Q: The target is an HTH cro/C1-type domain-containing protein from Takahashivirus, and the binder is an antibody Fv, a heavy and a light variable domain. H: and L: mark the binder's chains, and residues are numbered sequentially along each chain, not by an antibody scheme. Every structure and outcome discussed here is a model's computed opinion of the interface, not a laboratory measurement.
Target sequence: MEHSFCPECYEMRDFNEVFKSDTFNFYGQEIEITSRFLECTICGEEITDPKRIDENFIKAYTKYRNENNLLHSEEIKNIREKKNLSQEEFAEILGCSKRTIQRIETGALQTKEQDKKIRELV
Starting design: VH: QVQLVQSGAEVKKPGSSVKVSCKASGGTFSYYEISWVRQAPGQGLEWMGGIILIYDSTNYAQKFQGRVTITADESTSTAYMELSSLRSEDTAVYYCARVILFFELIPAADVWGQGTMVTVSS VL: QSVLTQPPSVSGAPGQRVTISCTGGNSNIGDGNYVHWYQQLPGAAPKLLIYGGDNRASGVPDRFSGSQSGTSASLAITGLQADDEADYYCQSGDDSTDTHFFGGGTQLTVL

A model of the two together, with the target as the first chain:
């Protein structure tokens, strides 16, 4: 049971953990996962857990990667490091910013076109 | 909920500098990306720059290049924005915002600080 | 000058539908560049409504929706309520430089 601010009650309340089917749309593909939420014990208002704010996103990204046979973030980082490329050099090869590479290496979802370019380096 | 609490309002003279703090609670601070956005009275939102904390990676809008410095202190979960050579046109509310770990090329900001009013006058 | 263009104001009556447009260039909207939308109530910080073109942020009611096509994006608000009276901003950027842009903002009035 979590104690958090309820936006519907406009007060601090206790919340229960709930699990629901949730659907995301990544690049036109629907991804269905079991998402975790917190539900206010007084009014039933549903929030994301403030201590795990990205958890449902990360779960959905993992499923999208698996369904499309995409590289996971740690694999992408390993490929870059094995090629002895800086993040900046890698970004030039992929045609994006260094900071986009940094986001991808920490979990952000790469495009299918970016994934293909990365695999071609191996 | 992730919360961002900013330092209090400041009154500054032209030519001086201001350093605004942004303290985060909730989540794991080192995985954050923090953006700084300002809003002059009666005007729209203007992105100033940001930092990807795990890489200590900063980027600044061209307009502010050379005058803005964005830093972070992981031990206190606090990000900072320092703007130097202040002018009357720099009078604005300055916001920090947490950027979503995201699949897009340009990510969104899902959590915003309350804002810090900086007034530049003689 | 904003790279992303929004109408300066829109209005609607309670219960009606309004849309707010956001237009940019190919390097800002389209071809993998998605638009985000923010609501700013008077005296408040911005609040994320829509991200990635059409995904609602947590706690945002279904009557808010986003779409994009070509170099334009749109925020739609149905069942308009007095509490929707606010400024609305679109956001995108240029990935090659990791430069972020907000539109000029749209003031929504509920009549």
């Amino acid at each position: 049971m979590e104690h958090s601010f309820c936006p519907e009650c406009y007060e601090m309340r206790d919340f229960n953990e709930v699990f629901k089917s949730d659907t995301f749309n990544f690049y036109g593909q629907e991804i269905e996962i079991t998402s975790r939420f917190l539900e206010c014990t007084i009014c039933g208002e549903e929030i994301t857990d403030p201590k795990r704010i990205d958890e449902n996103f990360i779960k959905a990204y993992t499923k999208y990667r698996n369904e499309n046979n995409l590289l996971h973030s740690e694999e992408i980082k390993n490929i870059r490091e094995k090629k002895n490329l800086s993040q900046e050099e890698f970004a030039e090869i992929l045609g994006c910013s260094k900071r986009t590479i940094q986001r991808i290496e920490t979990g952000a979802l790469q495009t299918k076109e970016q994934d293909k370019k990365i695999r071609e380096l191996v | 909920q992730v919360q961002l609490v900013q330092s209090g309002a400041e009154v500054k003279k032209p030519g001086s500098s201001v350093k605004v703090s942004c303290k985060a609670s909730g989540g794991t601070f080192s995985y954050y990306e923090i953006s700084w956005v300002r809003q002059a009275p009666g005007q729209g939102l203007e992105w100033m720059g940001g930092i990807i904390l795990i890489y200590d990676s900063t980027n600044y809008a061209q307009k502010f290049q050379g005058r803005v410095t964005i830093t972070a202190d992981e031990s206190t979960s606090t990000a900072y924005m320092e703007l130097s050579s202040l002018r009357s046109e720099d009078t604005a509310v300055y916001y920090c915002a947490r950027v979503i770990l995201f699949f897009e090329l340009i990510p969104a900001a899902d959590v915003w600080g309350q804002g810090t009013m900086v007034t530049v006058s003689s | 000058q904003s790279v992303l263009t929004q109408p300066p104001s829109v209005s609607g009556a309670p219960g009606q539908r309004v849309t707010i447009s956001c237009t940019g260039g190919n390097s800002n909207i389209g071809d993998g560049n998605y638009v985000h939308w923010y609501q700013q109530l008077p005296g408040a910080a911005p609040k994320l409504l829509i991200y990635g073109g059409d995904n609602r942020a947590s706690g945002v009611p279904d009557r808010f929706s986003g779409s994009q096509s070509g170099t334009s994006a749109s925020l739609a608000i149905t069942g308009l309520q007095a509490d929707d009276e606010a400024d609305y901003y679109c956001q995108s950027g240029d990935d090659s430089t990791d430069t972020h842009f907000f539109g000029g903002g749209t003031q929504l009035t509920v009549l």
How does the starting design sit?

A: In the predicted pose, both chains meet a helical face of the target rich in positive charge. H:Glu33 in CDR-H1 and L:Asp98 in CDR-L3 form salt bridges with the target's Arg99 and Arg103. From CDR-H2, H:Ile52 lies against those same arginines, while H:Tyr55 covers the target's Gln87, Gln102 and Thr106 and hydrogen-bonds to its Glu105. In CDR-H3, H:Arg98 pairs with the target's Asp54, and H:Phe103 reaches its Phe26 and Tyr61. The light chain adds L:Tyr34 against the target's Tyr27 and L:Tyr51 against its Phe57. Whether it really binds is unknown.

Q: Take CDR-H3 first. What does the edit H:Arg98Tyr do?

A: H:Arg98Tyr is predicted to bind about as tightly as the starting design, which stays the current lead. The arginine's salt bridge to the target's Asp54 disappears, and the tyrosine finds no lasting partner, probably because it has no charge to offer the aspartate. Nearby, H:Leu105 gains contacts with the target's Arg103 and Ile104, which may make up for the loss.

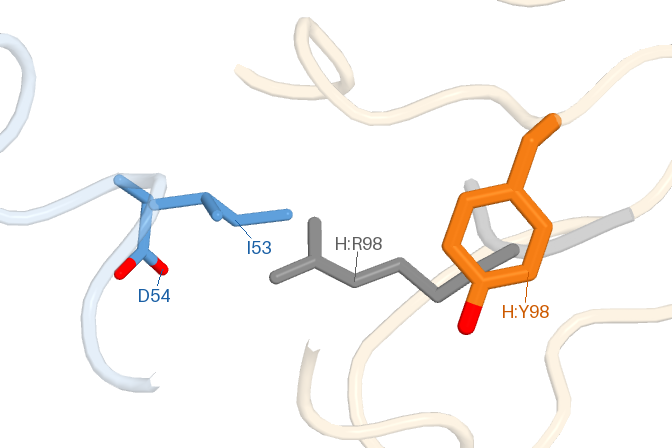
H:Arg98Tyr near the target's Ile53 and Asp54, with the old side chain in gray, the new one in orange and the target's residues in blue. Throughout, dashed lines are the polar contacts of just the one model drawn; the description keeps to bonds found in a majority of the models.

Q: Next, CDR-H2. What about H:Tyr55Val?

A: This variant is predicted to bind more weakly, so the tyrosine stays. H:Tyr55 spans the target's Gln87, Gln102 and Thr106 and hydrogen-bonds to Glu105; the valine touches only Gln102. A small side chain with no polar group likely cannot replace a broad aromatic ring carrying a hydroxyl. New contacts from H:Glu104 and H:Leu105 don't rescue the prediction.

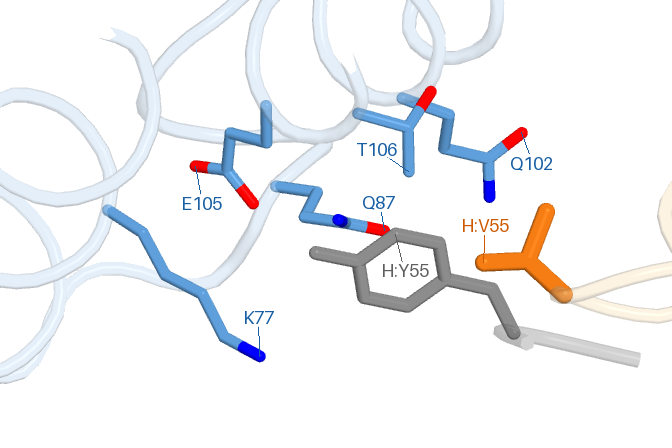
H:Tyr55Val beside the target's Gln87, Gln102, Glu105 and Thr106.

Q: And a larger aliphatic side chain at the same place, H:Tyr55Leu?

A: More weakly again, according to the prediction, and the current lead is unchanged. Leucine also keeps only the target's Gln102, so extra aliphatic bulk doesn't restore what the tyrosine provides. Elsewhere, H:Arg98 loses its salt bridge to the target's Asp54, and H:Val2 and H:Ile52 each lose a contact.

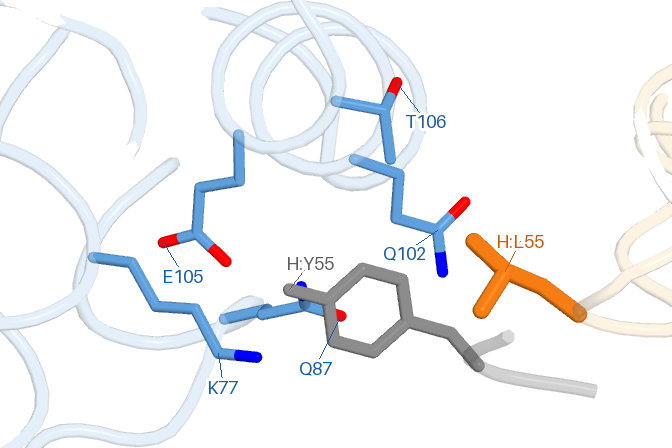
H:Tyr55Leu beside the target's Gln87, Gln102, Glu105 and Thr106.

Q: Now two edits together in CDR-H1: H:Gly27Pro and H:Glu33Gln. What happens?

A: The pair is predicted to bind far more weakly, and neither edit is kept. In the current lead, H:Gly27 only grazes the target's Pro50, whereas H:Glu33 bridges to Arg99 and Arg103. The model can't place this variant with confidence, so its new contacts can't be read. Glutamine is uncharged and cannot form those salt bridges, which may contribute, but nothing here separates its effect from the proline's.

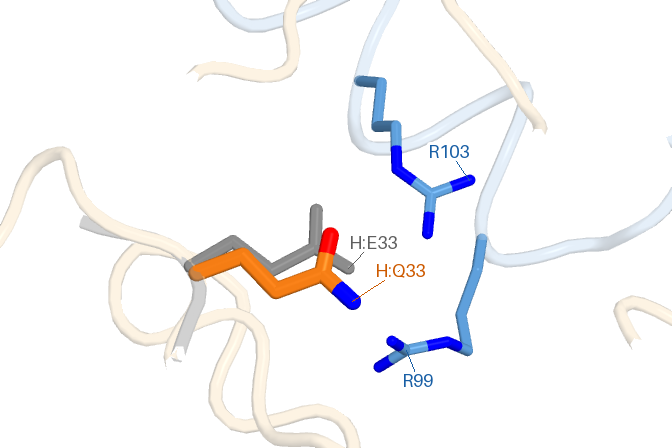
H:Glu33Gln, laid onto the earlier design's pose, facing the target's Arg99 and Arg103.

Q: What if H:Ile52 in CDR-H2 is trimmed slightly, as H:Ile52Val?

A: It is predicted to bind more weakly, so the isoleucine remains. H:Ile52 rests on both Arg99 and Arg103 of the target; valine, one carbon shorter, reaches only Arg99. H:Glu33 also loses its salt bridge with Arg99, and H:Ser57 its backbone hydrogen bond there. The likely reason is lost bulk against the arginines.

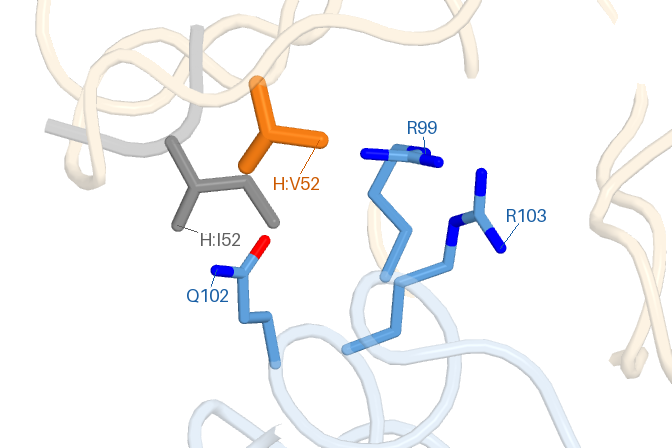
H:Ile52Val near the target's Arg99, Gln102 and Arg103.

Q: Another pair: H:Tyr55Arg in CDR-H2 with H:Leu101Phe in CDR-H3. How do they fare?

A: Together they are predicted to bind far more weakly, and both are dropped. H:Tyr55 has the broad contacts already described, while H:Leu101 lies only lightly along the target's Arg103, Thr106, Gly107 and Ala108. Again the model gives no trustworthy placement. An arginine near the target's positive patch could be repelled, but that is a guess, and the two edits cannot be told apart.

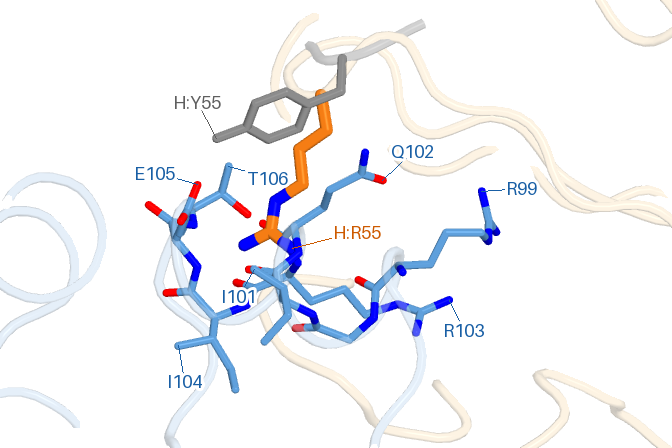
H:Tyr55Arg, laid onto the earlier design's pose, among target residues including Gln102, Arg103, Glu105 and Thr106.

Q: What about removing an aromatic side chain from CDR-H3 altogether, with H:Phe103Gly?

A: The prediction hardly moves: binding is about as tight as before, and the current lead stays. The phenylalanine's contacts with the target's Phe26 and Tyr61 go, as does its backbone hydrogen bond to Tyr61. In exchange, the glycine forms a backbone-to-backbone hydrogen bond with Leu109. That new bond may offset the lost ring.

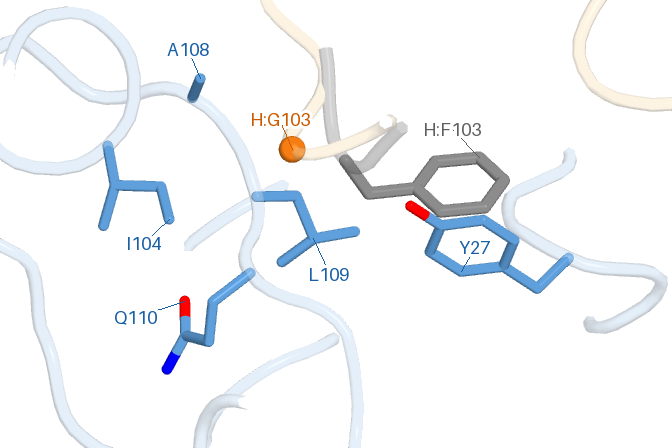
H:Phe103Gly, with the old binder laid onto the new pose, near the target's Tyr27, Ala108 and Leu109.

Q: And H:Leu101Met, also in CDR-H3?

A: H:Leu101Met is predicted to bind with about the same strength, and the leucine is retained. Both side chains make only light contact around the target's Thr106, Gly107 and Ala108, though the methionine no longer grazes Arg103. One flexible hydrophobic group replacing another of similar size plausibly changes little.

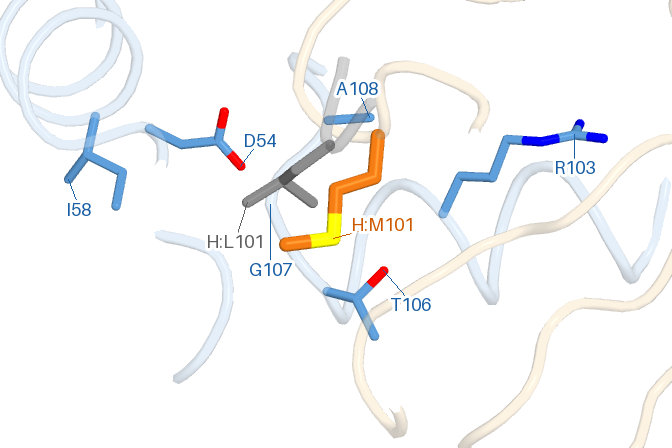
H:Leu101Met near the target's Asp54, Ile58, Arg103, Thr106, Gly107 and Ala108.

Q: Turning to CDR-L3, what does L:Ser96Gly do?

A: No real change is predicted in how tightly it binds, so the serine stays. L:Ser96 only brushes the target's Ser97, and the glycine does much the same, touching Cys96 as well. The neighboring L:Asp95 loses its hydrogen bond to Thr100. With so little side-chain contact to begin with, a small effect is unsurprising.

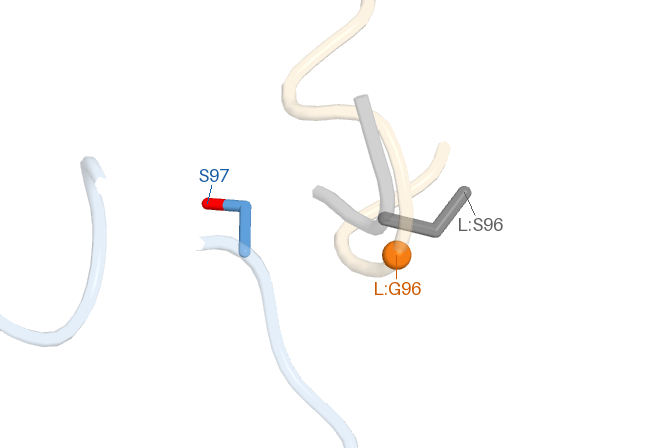
L:Ser96Gly beside the target's Ser97.

Q: Two heavy-chain edits next: H:Tyr32Arg in CDR-H1 and H:Glu104Gln in CDR-H3. What is their joint effect?

A: This variant is predicted to bind more tightly, and both edits carry forward in a new current lead. Neither original residue has a steady contact with the target. H:Arg32 now forms a salt bridge with the target's Asp54, replacing the one from H:Arg98, a natural match of opposite charges. H:Gln104 settles against Thr100, Ile104 and Leu109, and its backbone hydrogen-bonds to Thr100. The gain belongs to the pair; neither edit was tried alone.

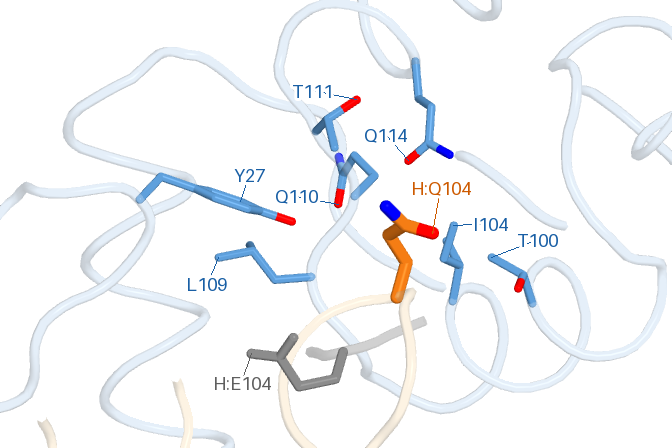
H:Glu104Gln among target residues including Tyr27, Thr100, Ile104, Leu109 and Gln114.

Q: On that new lead, what does L:Asp54Ser in CDR-L2 do?

A: It is predicted to bind more tightly, and the serine joins the current lead. Yet the binder's L:Asp54 hydrogen-bonds to the target's Asn25, and the serine merely grazes that residue. The listed contacts don't explain the improvement.

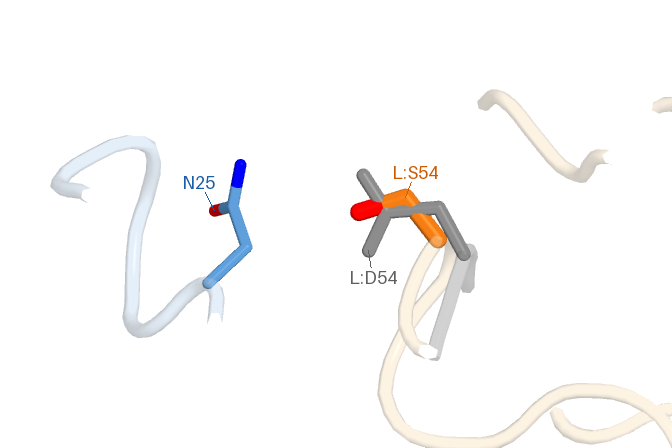
L:Asp54Ser beside the target's Asn25.

Q: Then H:Ser30Thr in CDR-H1 with L:Ser58Pro in CDR-L2?

A: Together they leave predicted binding about where it was, so neither is adopted. H:Ser30 lightly touches the target's Pro50 and Ile53, and the threonine loses even that. Position L:58 has no steady target contact before or after. Edits at such a thinly engaged edge may simply have little to disturb.

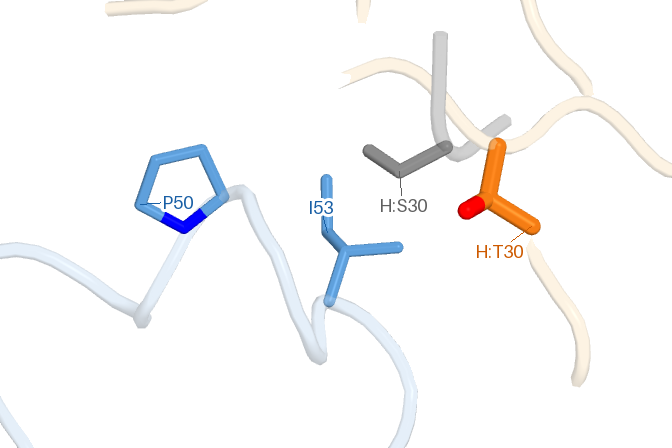
H:Ser30Thr near the target's Pro50 and Ile53.

Q: What about the light-chain pair L:Asn55Tyr in CDR-L2 and L:His100Asn in CDR-L3?

A: The pair is predicted to bind far more weakly, and both edits are rejected. L:Asn55 lies on the target's Asn25 and its side chain hydrogen-bonds to that residue's backbone; the tyrosine moves to Tyr27 and Gly28 instead. L:His100 only grazes Arg103, and the asparagine loses that touch. L:Tyr34 and L:Tyr51 also let go of Tyr27 and Phe57. The bulkier tyrosine may crowd this edge, but the two edits remain unseparated.

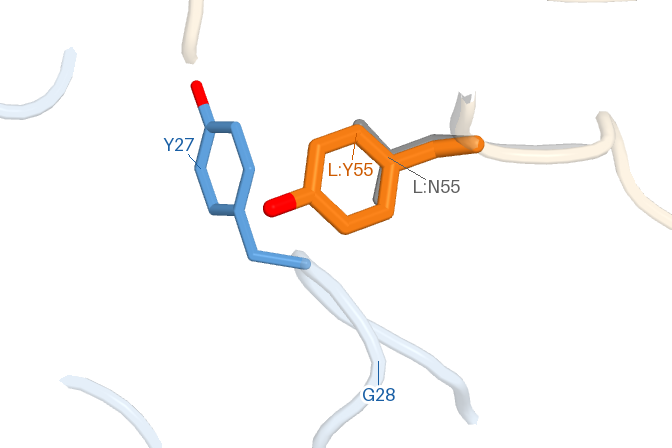
L:Asn55Tyr, with the old binder laid onto the new pose, near the target's Tyr27 and Gly28.

Q: Back in CDR-H3, what does H:Phe102Pro do?

A: H:Phe102Pro is predicted to bind more tightly, and it becomes part of the current lead. The phenylalanine's one listed contact is a backbone hydrogen bond to the target's Tyr61. The proline keeps it, adds a backbone-to-backbone hydrogen bond with Leu109, and lies against Arg103 and Ala108. H:Arg98 regains its salt bridge with Asp54, although H:Gln104 gives up several contacts. Proline's rigidity may help hold the loop in this shape.

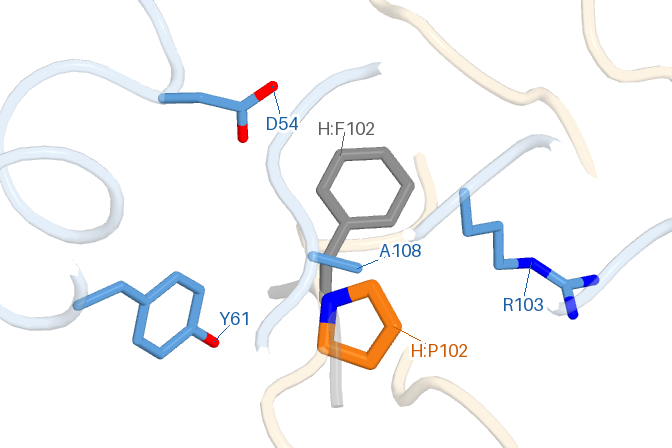
H:Phe102Pro near the target's Asp54, Tyr61, Arg103 and Ala108.

Q: So which design is best overall, and what changed?

A: The best is this H:Phe102Pro variant, which also carries H:Tyr32Arg, H:Glu104Gln and L:Asp54Ser. It is predicted to bind far more tightly than the starting design.
Best design: VH: QVQLVQSGAEVKKPGSSVKVSCKASGGTFSYREISWVRQAPGQGLEWMGGIILIYDSTNYAQKFQGRVTITADESTSTAYMELSSLRSEDTAVYYCARVILPFQLIPAADVWGQGTMVTVSS VL: QSVLTQPPSVSGAPGQRVTISCTGGNSNIGDGNYVHWYQQLPGAAPKLLIYGGSNRASGVPDRFSGSQSGTSASLAITGLQADDEADYYCQSGDDSTDTHFFGGGTQLTVL

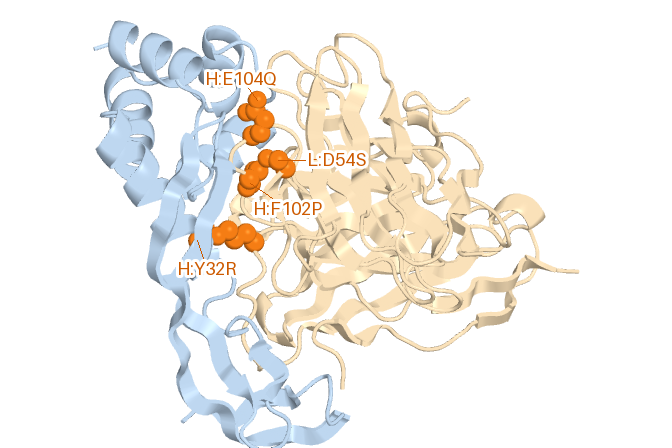
The whole complex, with the target in pale blue, the binder in pale orange and the side chains that differ from the start as orange spheres.

Q: What, then, does this target want from a binder?

A: The predictions favor acidic side chains facing the target's Arg99 and Arg103. H:Glu33 and L:Asp98 fill that role, though H:Glu33 was changed only alongside another edit and L:Asp98 never was. Above the same arginines, H:52 wants isoleucine's full bulk, since valine does worse. H:55 wants a tyrosine, broad and able to hydrogen-bond: valine and leucine both fall short, and arginine fails in a pair that leaves its own share unclear.

Near the target's Asp54, a positive side chain fits. H:Arg32 arrives in a winning pair, while H:Arg98 can be lost at little predicted cost, at least in the starting design. In CDR-H3, proline at H:102 favors close backbone contact with Tyr61 and Leu109, and H:103 tolerates even glycine. At the light-chain edge, serine suits L:54 for reasons the contacts don't show, and keeping L:Asn55 looks prudent.

What to avoid, on these predictions, is shrinking H:Ile52 or swapping H:Tyr55 for an aliphatic residue. Removing the charge of H:Glu33 is also a risk, though its own effect remains unproven.